# Mutating a nanobody against an unannotated Lentimonas protein

The target is an unannotated protein from an unclassified Lentimonas, possibly a single domain of it.

Target sequence: MSSASTYKTTTAPHRRSTPKPKEFTPTAANIQALREALSLSKAAFAREVGVSPASINNWEKKTGTLNIHPDSLKKLKRLYESKEQ

Starting nanobody, numbered sequentially along the chain: EVQLLESGGGLVQPGGSLRLSCAASGRILGRLNYGWFRQAPGKGREFVATITSLLDNTYYGDSVKGRFTISRDNSKNTAYLQMNSLRAEDTAVYYCAAASREGDDIYAPGSYDYWGQGTQVTVSS

All structures and binding effects here, however plausible, are computed and have not been measured.

## Design 1: Ser53Lys and Asn57Tyr

In the binder's CDR2, Ser53 hydrogen-bonds to target Glu48, while Asn57 bonds to target Lys75 and the backbone of Arg47 and Glu48. The double mutation brings a large loss of predicted affinity against the starting design. No reliable pose emerges. Two small polar residues become much larger, and either could be responsible.

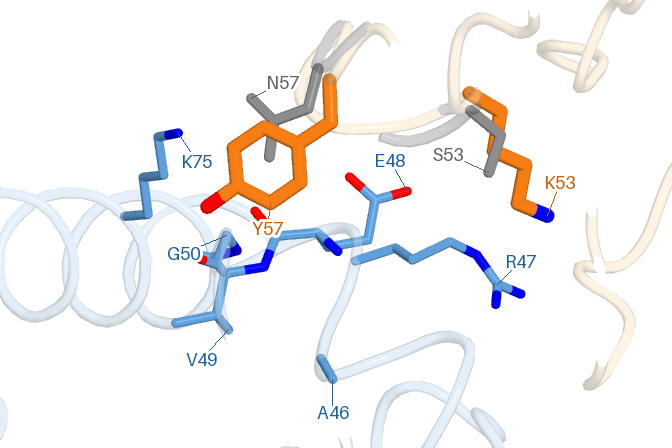
Ser53Lys and Asn57Tyr laid onto the earlier pose, with old side chains gray, new ones orange, and target residues including Arg47, Glu48 and Lys75 blue. In every panel, a dashed line is a polar contact in that particular model; some don't hold up in repeat predictions, and the text doesn't count them.

## Design 2: Thr52Leu

Thr52, in CDR2, rests against target Arg47 and Glu48 and hydrogen-bonds to the latter. With Thr52Leu introduced, predicted affinity rises, making this the best design so far.

Leu52 only grazes those residues, and binder positions 53 to 55 lose their backbone hydrogen bonds to Glu48. However, binder Leu54 now reaches target Leu40, and binder Glu102 packs against Leu40 and Glu48. The benefit seems indirect, with the loops trading polar bonds for better packing.

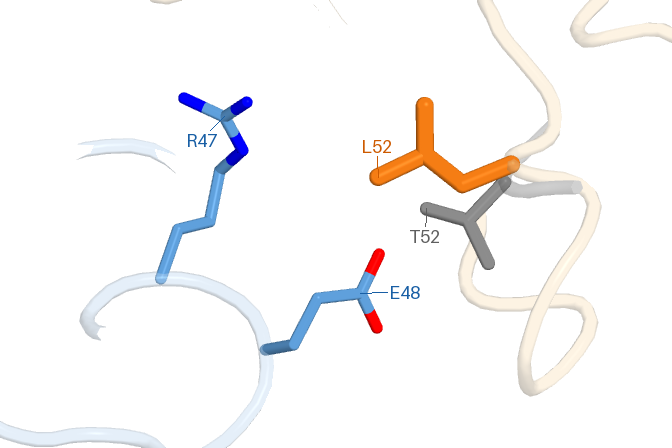
Thr52Leu beside target Arg47 and Glu48, with the old binder laid onto the new pose.

## Design 3: Leu55His

CDR2's Leu55 lies against the target's helical Arg78 and Leu79. With Leu55His in place, the binder is predicted to fall far short of the best design so far. Its position on the target becomes uncertain. A flat, polar ring probably fits this surface less well than leucine.

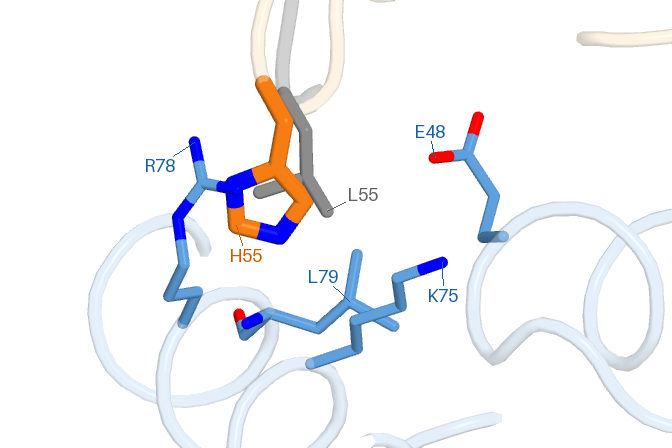
Leu55His laid onto the earlier pose, near target Lys75, Arg78 and Leu79.

## Design 4: Asp104Trp

Asp104, in CDR3, hydrogen-bonds to target Ser41, touches Ala43 and makes a backbone hydrogen bond with Arg47. Asp104Trp greatly weakens predicted binding, leaving no dependable model of the complex. Tryptophan lacks the carboxylate that can accept a bond from serine, and its bulk may crowd the site.

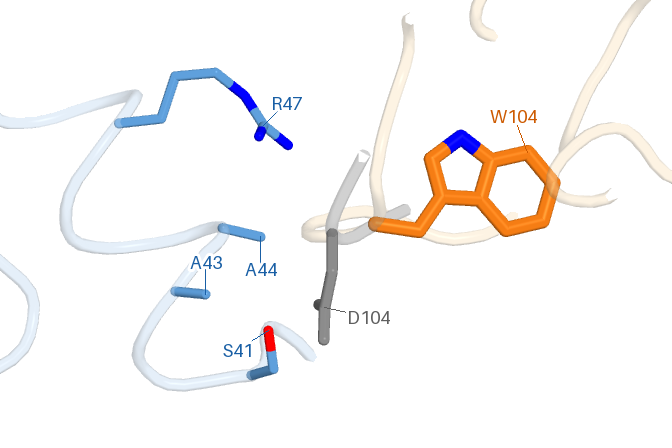
Asp104Trp laid onto the earlier pose, near target Ser41, Ala43 and Arg47.

## Design 5: Asn57Ser

With Leu52 present, binder Asn57 only brushes target Glu48. Predicted binding by the Asn57Ser variant surpasses that of the best design so far, and the mutation joins Thr52Leu.

Ser57 makes equally little contact, but binder Leu55 gains packing against target Lys75 and a backbone hydrogen bond with Arg78. The smaller side chain may let CDR2 settle closer to that helix.

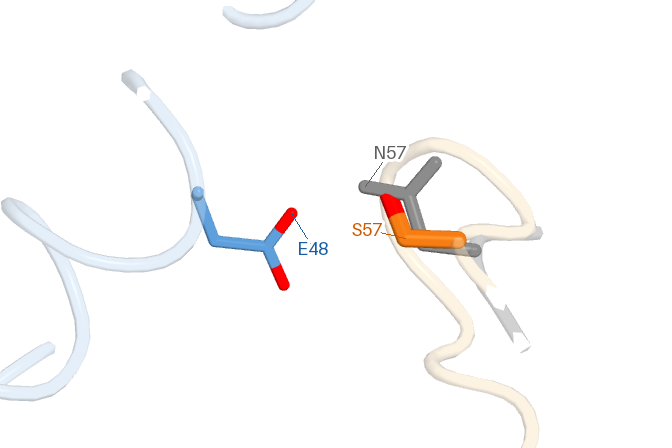
Asn57Ser beside target Glu48.

## Design 6: Leu52Ile and Ser57Pro

Binder Leu52 skims target Arg47 and Glu48, and Ser57 skims Glu48. The thing to know about this pair of mutations is that it sharply weakens the predicted interaction. No convincing pose remains. Isoleucine branches close to the backbone and proline restricts it, so either might distort CDR2.

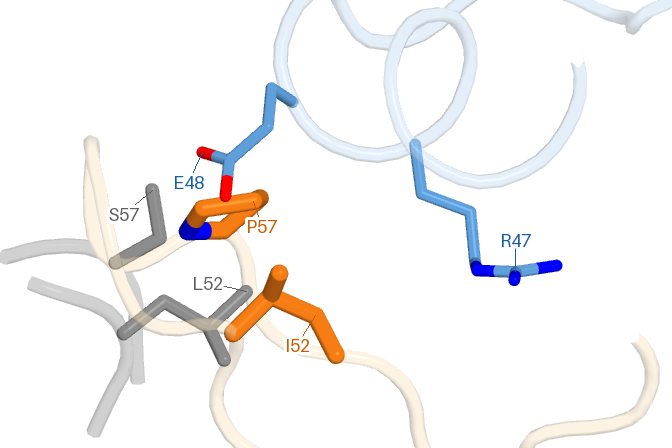
Leu52Ile and Ser57Pro beside target Arg47 and Glu48.

## Design 7: Leu52Tyr and Asp104Trp

Binder Leu52 sits at the interface's edge, while Asp104 bonds to target Ser41 and Arg47. This variant shows a large loss of predicted affinity and cannot be placed reliably. Asp104Trp alone did the same earlier, so the result says little about Tyr52.

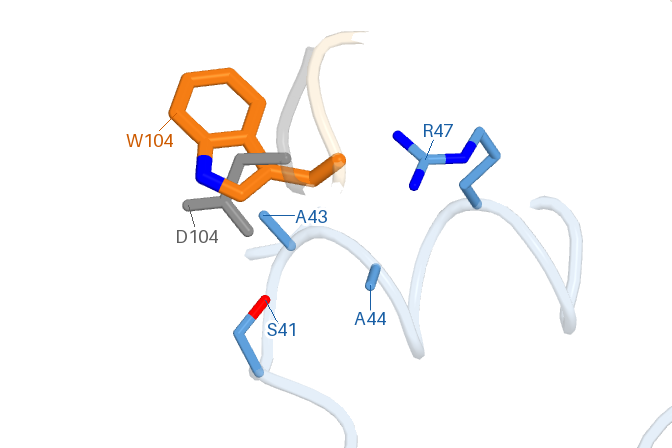
Asp104Trp laid onto the earlier pose, near target Ser41, Ala43 and Arg47.

## Design 8: Leu55Ile and Asp104Trp

Binder Leu55 packs against target Lys75, Arg78 and Leu79, and Asp104 bonds to Ser41 and Arg47. With both mutations introduced, predicted affinity falls steeply, and the binding mode is unresolved. Trp104 could again suffice to explain this, masking any effect of Ile55.

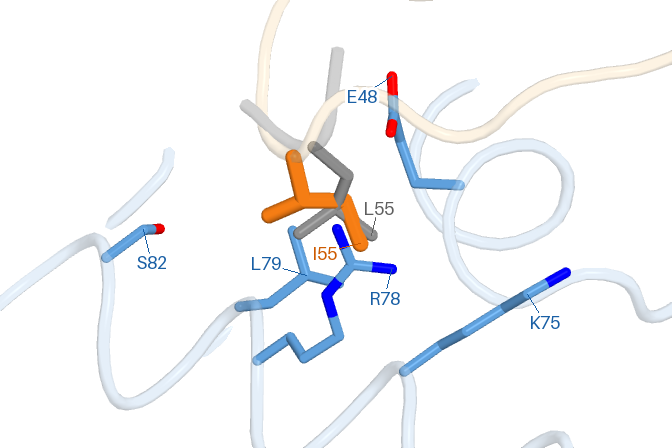
Leu55Ile near target Lys75, Arg78 and Leu79.

## Design 9: Pro109Glu

Pro109, in CDR3, has no lasting contact with the target. With Pro109Glu in place, the binder roughly matches the best design so far in predicted affinity, and the mutation is not kept. Glu109 also stays clear of the target, so its charge apparently finds no partner.

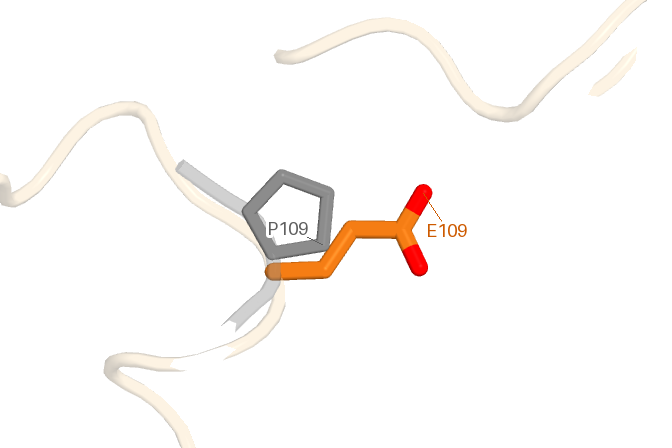
Pro109Glu, with no target residue close enough to draw.

## Design 10: Arg101Lys

CDR3's Arg101 lightly touches target Ser39. Arg101Lys has little effect on predicted binding and is set aside. Lysine preserves the charge and loses that faint contact, which probably contributed little.

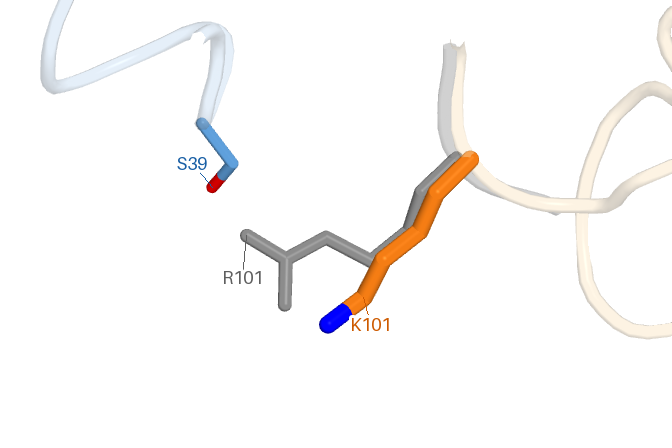
Arg101Lys near target Ser39.

## Design 11: Leu29Ser

Leu29, in CDR1, makes no persistent target contact. Predicted binding by the Leu29Ser variant resembles that of the best design so far, which stays unchanged. Ser29 is also off the interface, which likely explains why a polar residue can replace a hydrophobic one.

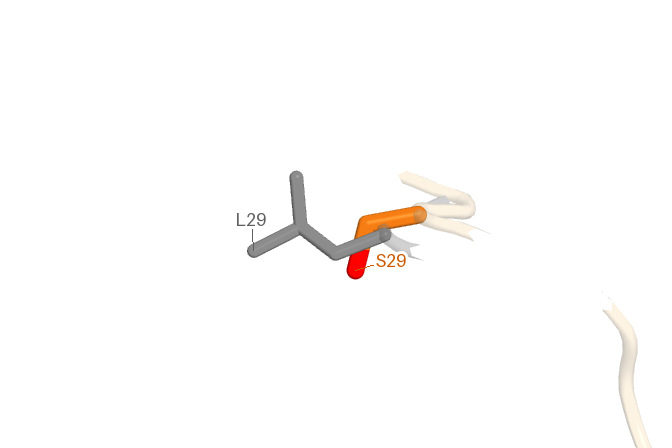
Leu29Ser, with no target residue close enough to draw.

## Design 12: Leu55Ser

Binder Leu55 nestles against target Lys75, Arg78 and Leu79, with a backbone hydrogen bond to Arg78. Leu55Ser turns out to weaken the predicted interaction severely, with no trustworthy pose. Serine is probably too small and polar to cover Leu79 and the hydrocarbon stems of the lysine and arginine.

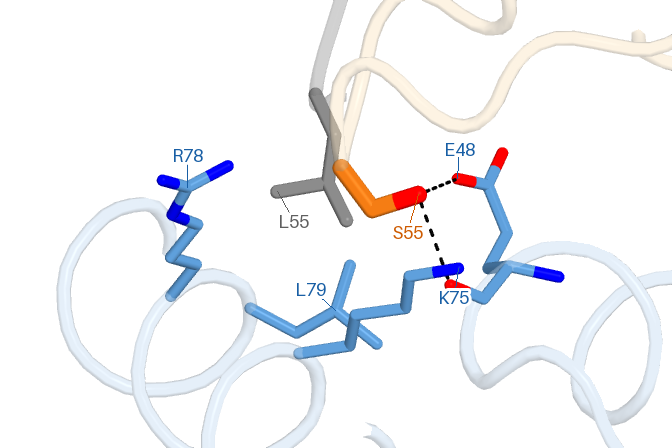
Leu55Ser near target Lys75, Arg78 and Leu79.

## Design 13: Leu55Ile

Binder Leu55, on that same target patch, now becomes isoleucine with no other mutation. The result is a large loss of predicted affinity and no well-defined complex. Isoleucine matches leucine in size and hydrophobicity but branches earlier, suggesting that shape matters here too.

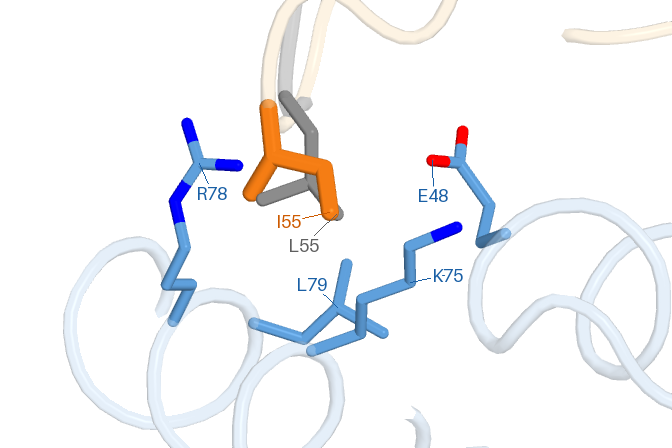
Leu55Ile near target Lys75, Arg78 and Leu79.

## Design 14: Leu55Trp and Asp104Ser

Binder Leu55 contacts target Lys75, Arg78 and Leu79, while Asp104 bonds to Ser41 and Arg47. With these mutations introduced, predicted affinity plunges, and no pose is credible. Trp55 fits the pattern of poorly tolerated leucine replacements, but its effect cannot be separated from that of Ser104.

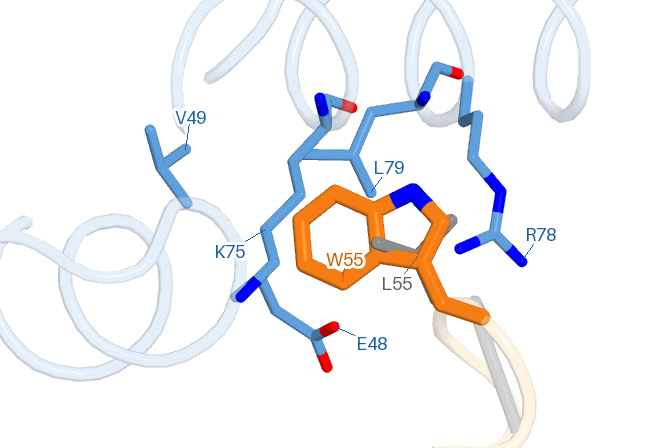
Leu55Trp laid onto the earlier pose, near target Lys75, Arg78 and Leu79.

## Design 15: Leu54Asn

CDR2's Leu54 packs among target Leu38, Leu40, Glu48 and Leu79. With Leu54Asn in place, the binder is predicted to underperform the best design so far by a wide margin. Its placement becomes doubtful. Asparagine is close in size, but burying its polar amide among leucines is probably costly.

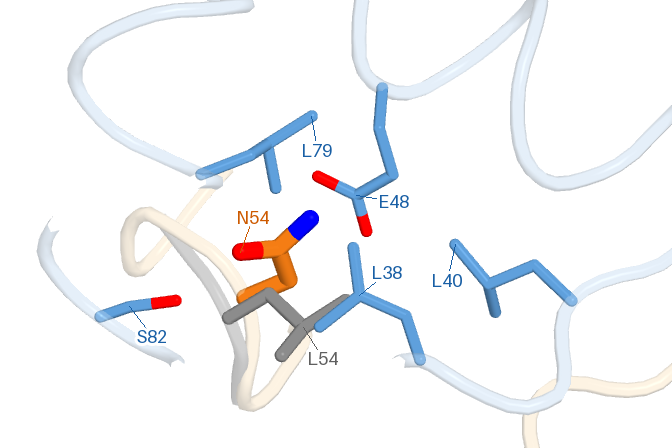
Leu54Asn laid onto the earlier pose, near target Leu38, Leu40, Glu48 and Leu79.

## Design 16: Leu29Ser and Gly103Arg

Binder Leu29 is off the interface, while CDR3's Gly103 makes a backbone hydrogen bond with target Arg47. The pair improves predicted binding, and both mutations are carried forward.

Ser29 still has no steady contact, and Arg103 keeps the same backbone bond. Since Leu29Ser alone made little difference, Gly103Arg is the likelier cause, though the contacts do not explain the gain.

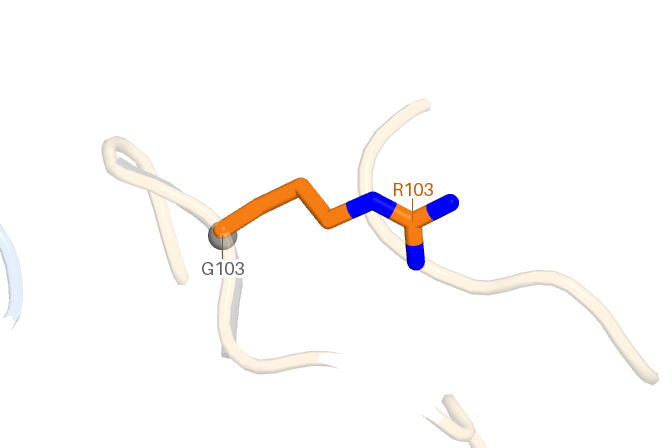
Gly103Arg, with no target residue close enough to draw.

## Design 17: Leu52Trp

Binder Leu52 makes only glancing contact with target Arg47 and Glu48. Predicted binding by the Leu52Trp variant trails far behind that of the best design so far, and no pose can be trusted. A position that accommodates threonine and leucine may lack room for an indole ring.

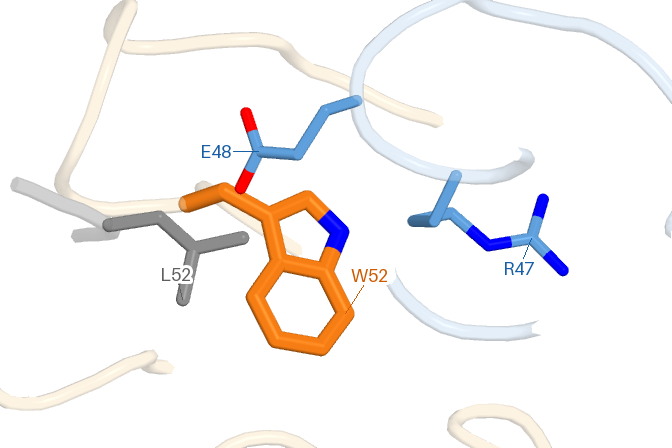
Leu52Trp beside target Arg47 and Glu48.

## Design 18: Glu102Arg

CDR3's Glu102 forms a salt bridge with target Arg47 and packs against it, Leu40, Ala44 and the like-charged Glu48. The thing to know about Glu102Arg is that it greatly weakens the predicted interaction, leaving the pose undetermined. Reversing the charge likely turns attraction to Arg47 into repulsion, outweighing any benefit near Glu48.

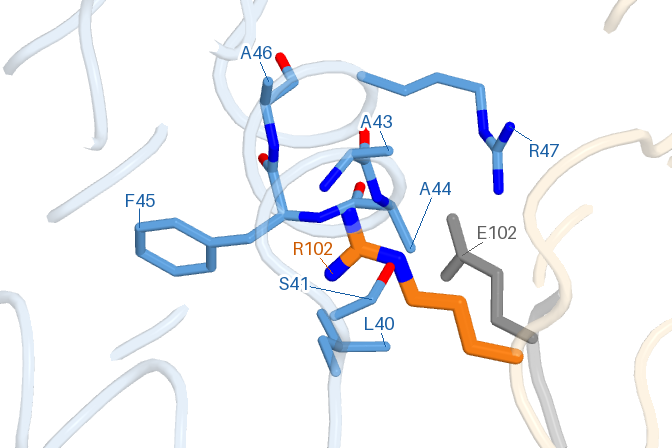
Glu102Arg laid onto the earlier pose, near target Leu40, Ala44 and Arg47.

## The final design

Design 16 is the best overall, carrying Leu29Ser, Thr52Leu, Asn57Ser and Gly103Arg. It has a confidently modelled interface and far better predicted binding than the starting nanobody.

Final sequence: EVQLLESGGGLVQPGGSLRLSCAASGRISGRLNYGWFRQAPGKGREFVATILSLLDSTYYGDSVKGRFTISRDNSKNTAYLQMNSLRAEDTAVYYCAAASRERDDIYAPGSYDYWGQGTQVTVSS

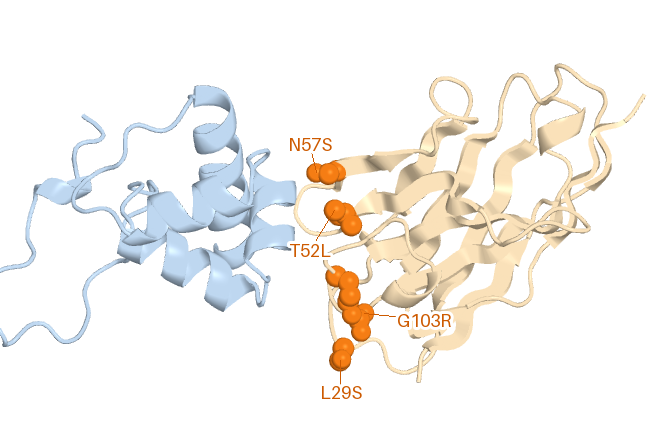
The final complex, with the target pale blue, the binder pale orange and the mutated side chains as orange spheres.

## What this target wants from a binder

The predictions favor leucines at binder positions 54 and 55. Leu54 fills the patch around target Leu38, Leu40 and Leu79, while Leu55 fits against Lys75, Arg78 and Leu79. They also favor surrounding target Arg47, with a salt bridge from binder Glu102, backbone hydrogen bonds from positions 103 and 104, and packing from Tyr59 and Ile106. Binder Asp104 adds a hydrogen bond to target Ser41.

The predicted gains come from beside these anchors: leucine at binder position 52, a small serine at 57 and probably arginine at 103. Positions 29, 101 and 109 tolerate the mutations tried. The models argue against a polar residue at 54, replacing Leu55 even with isoleucine, tryptophan at 52 or 104, and a positive charge at 102.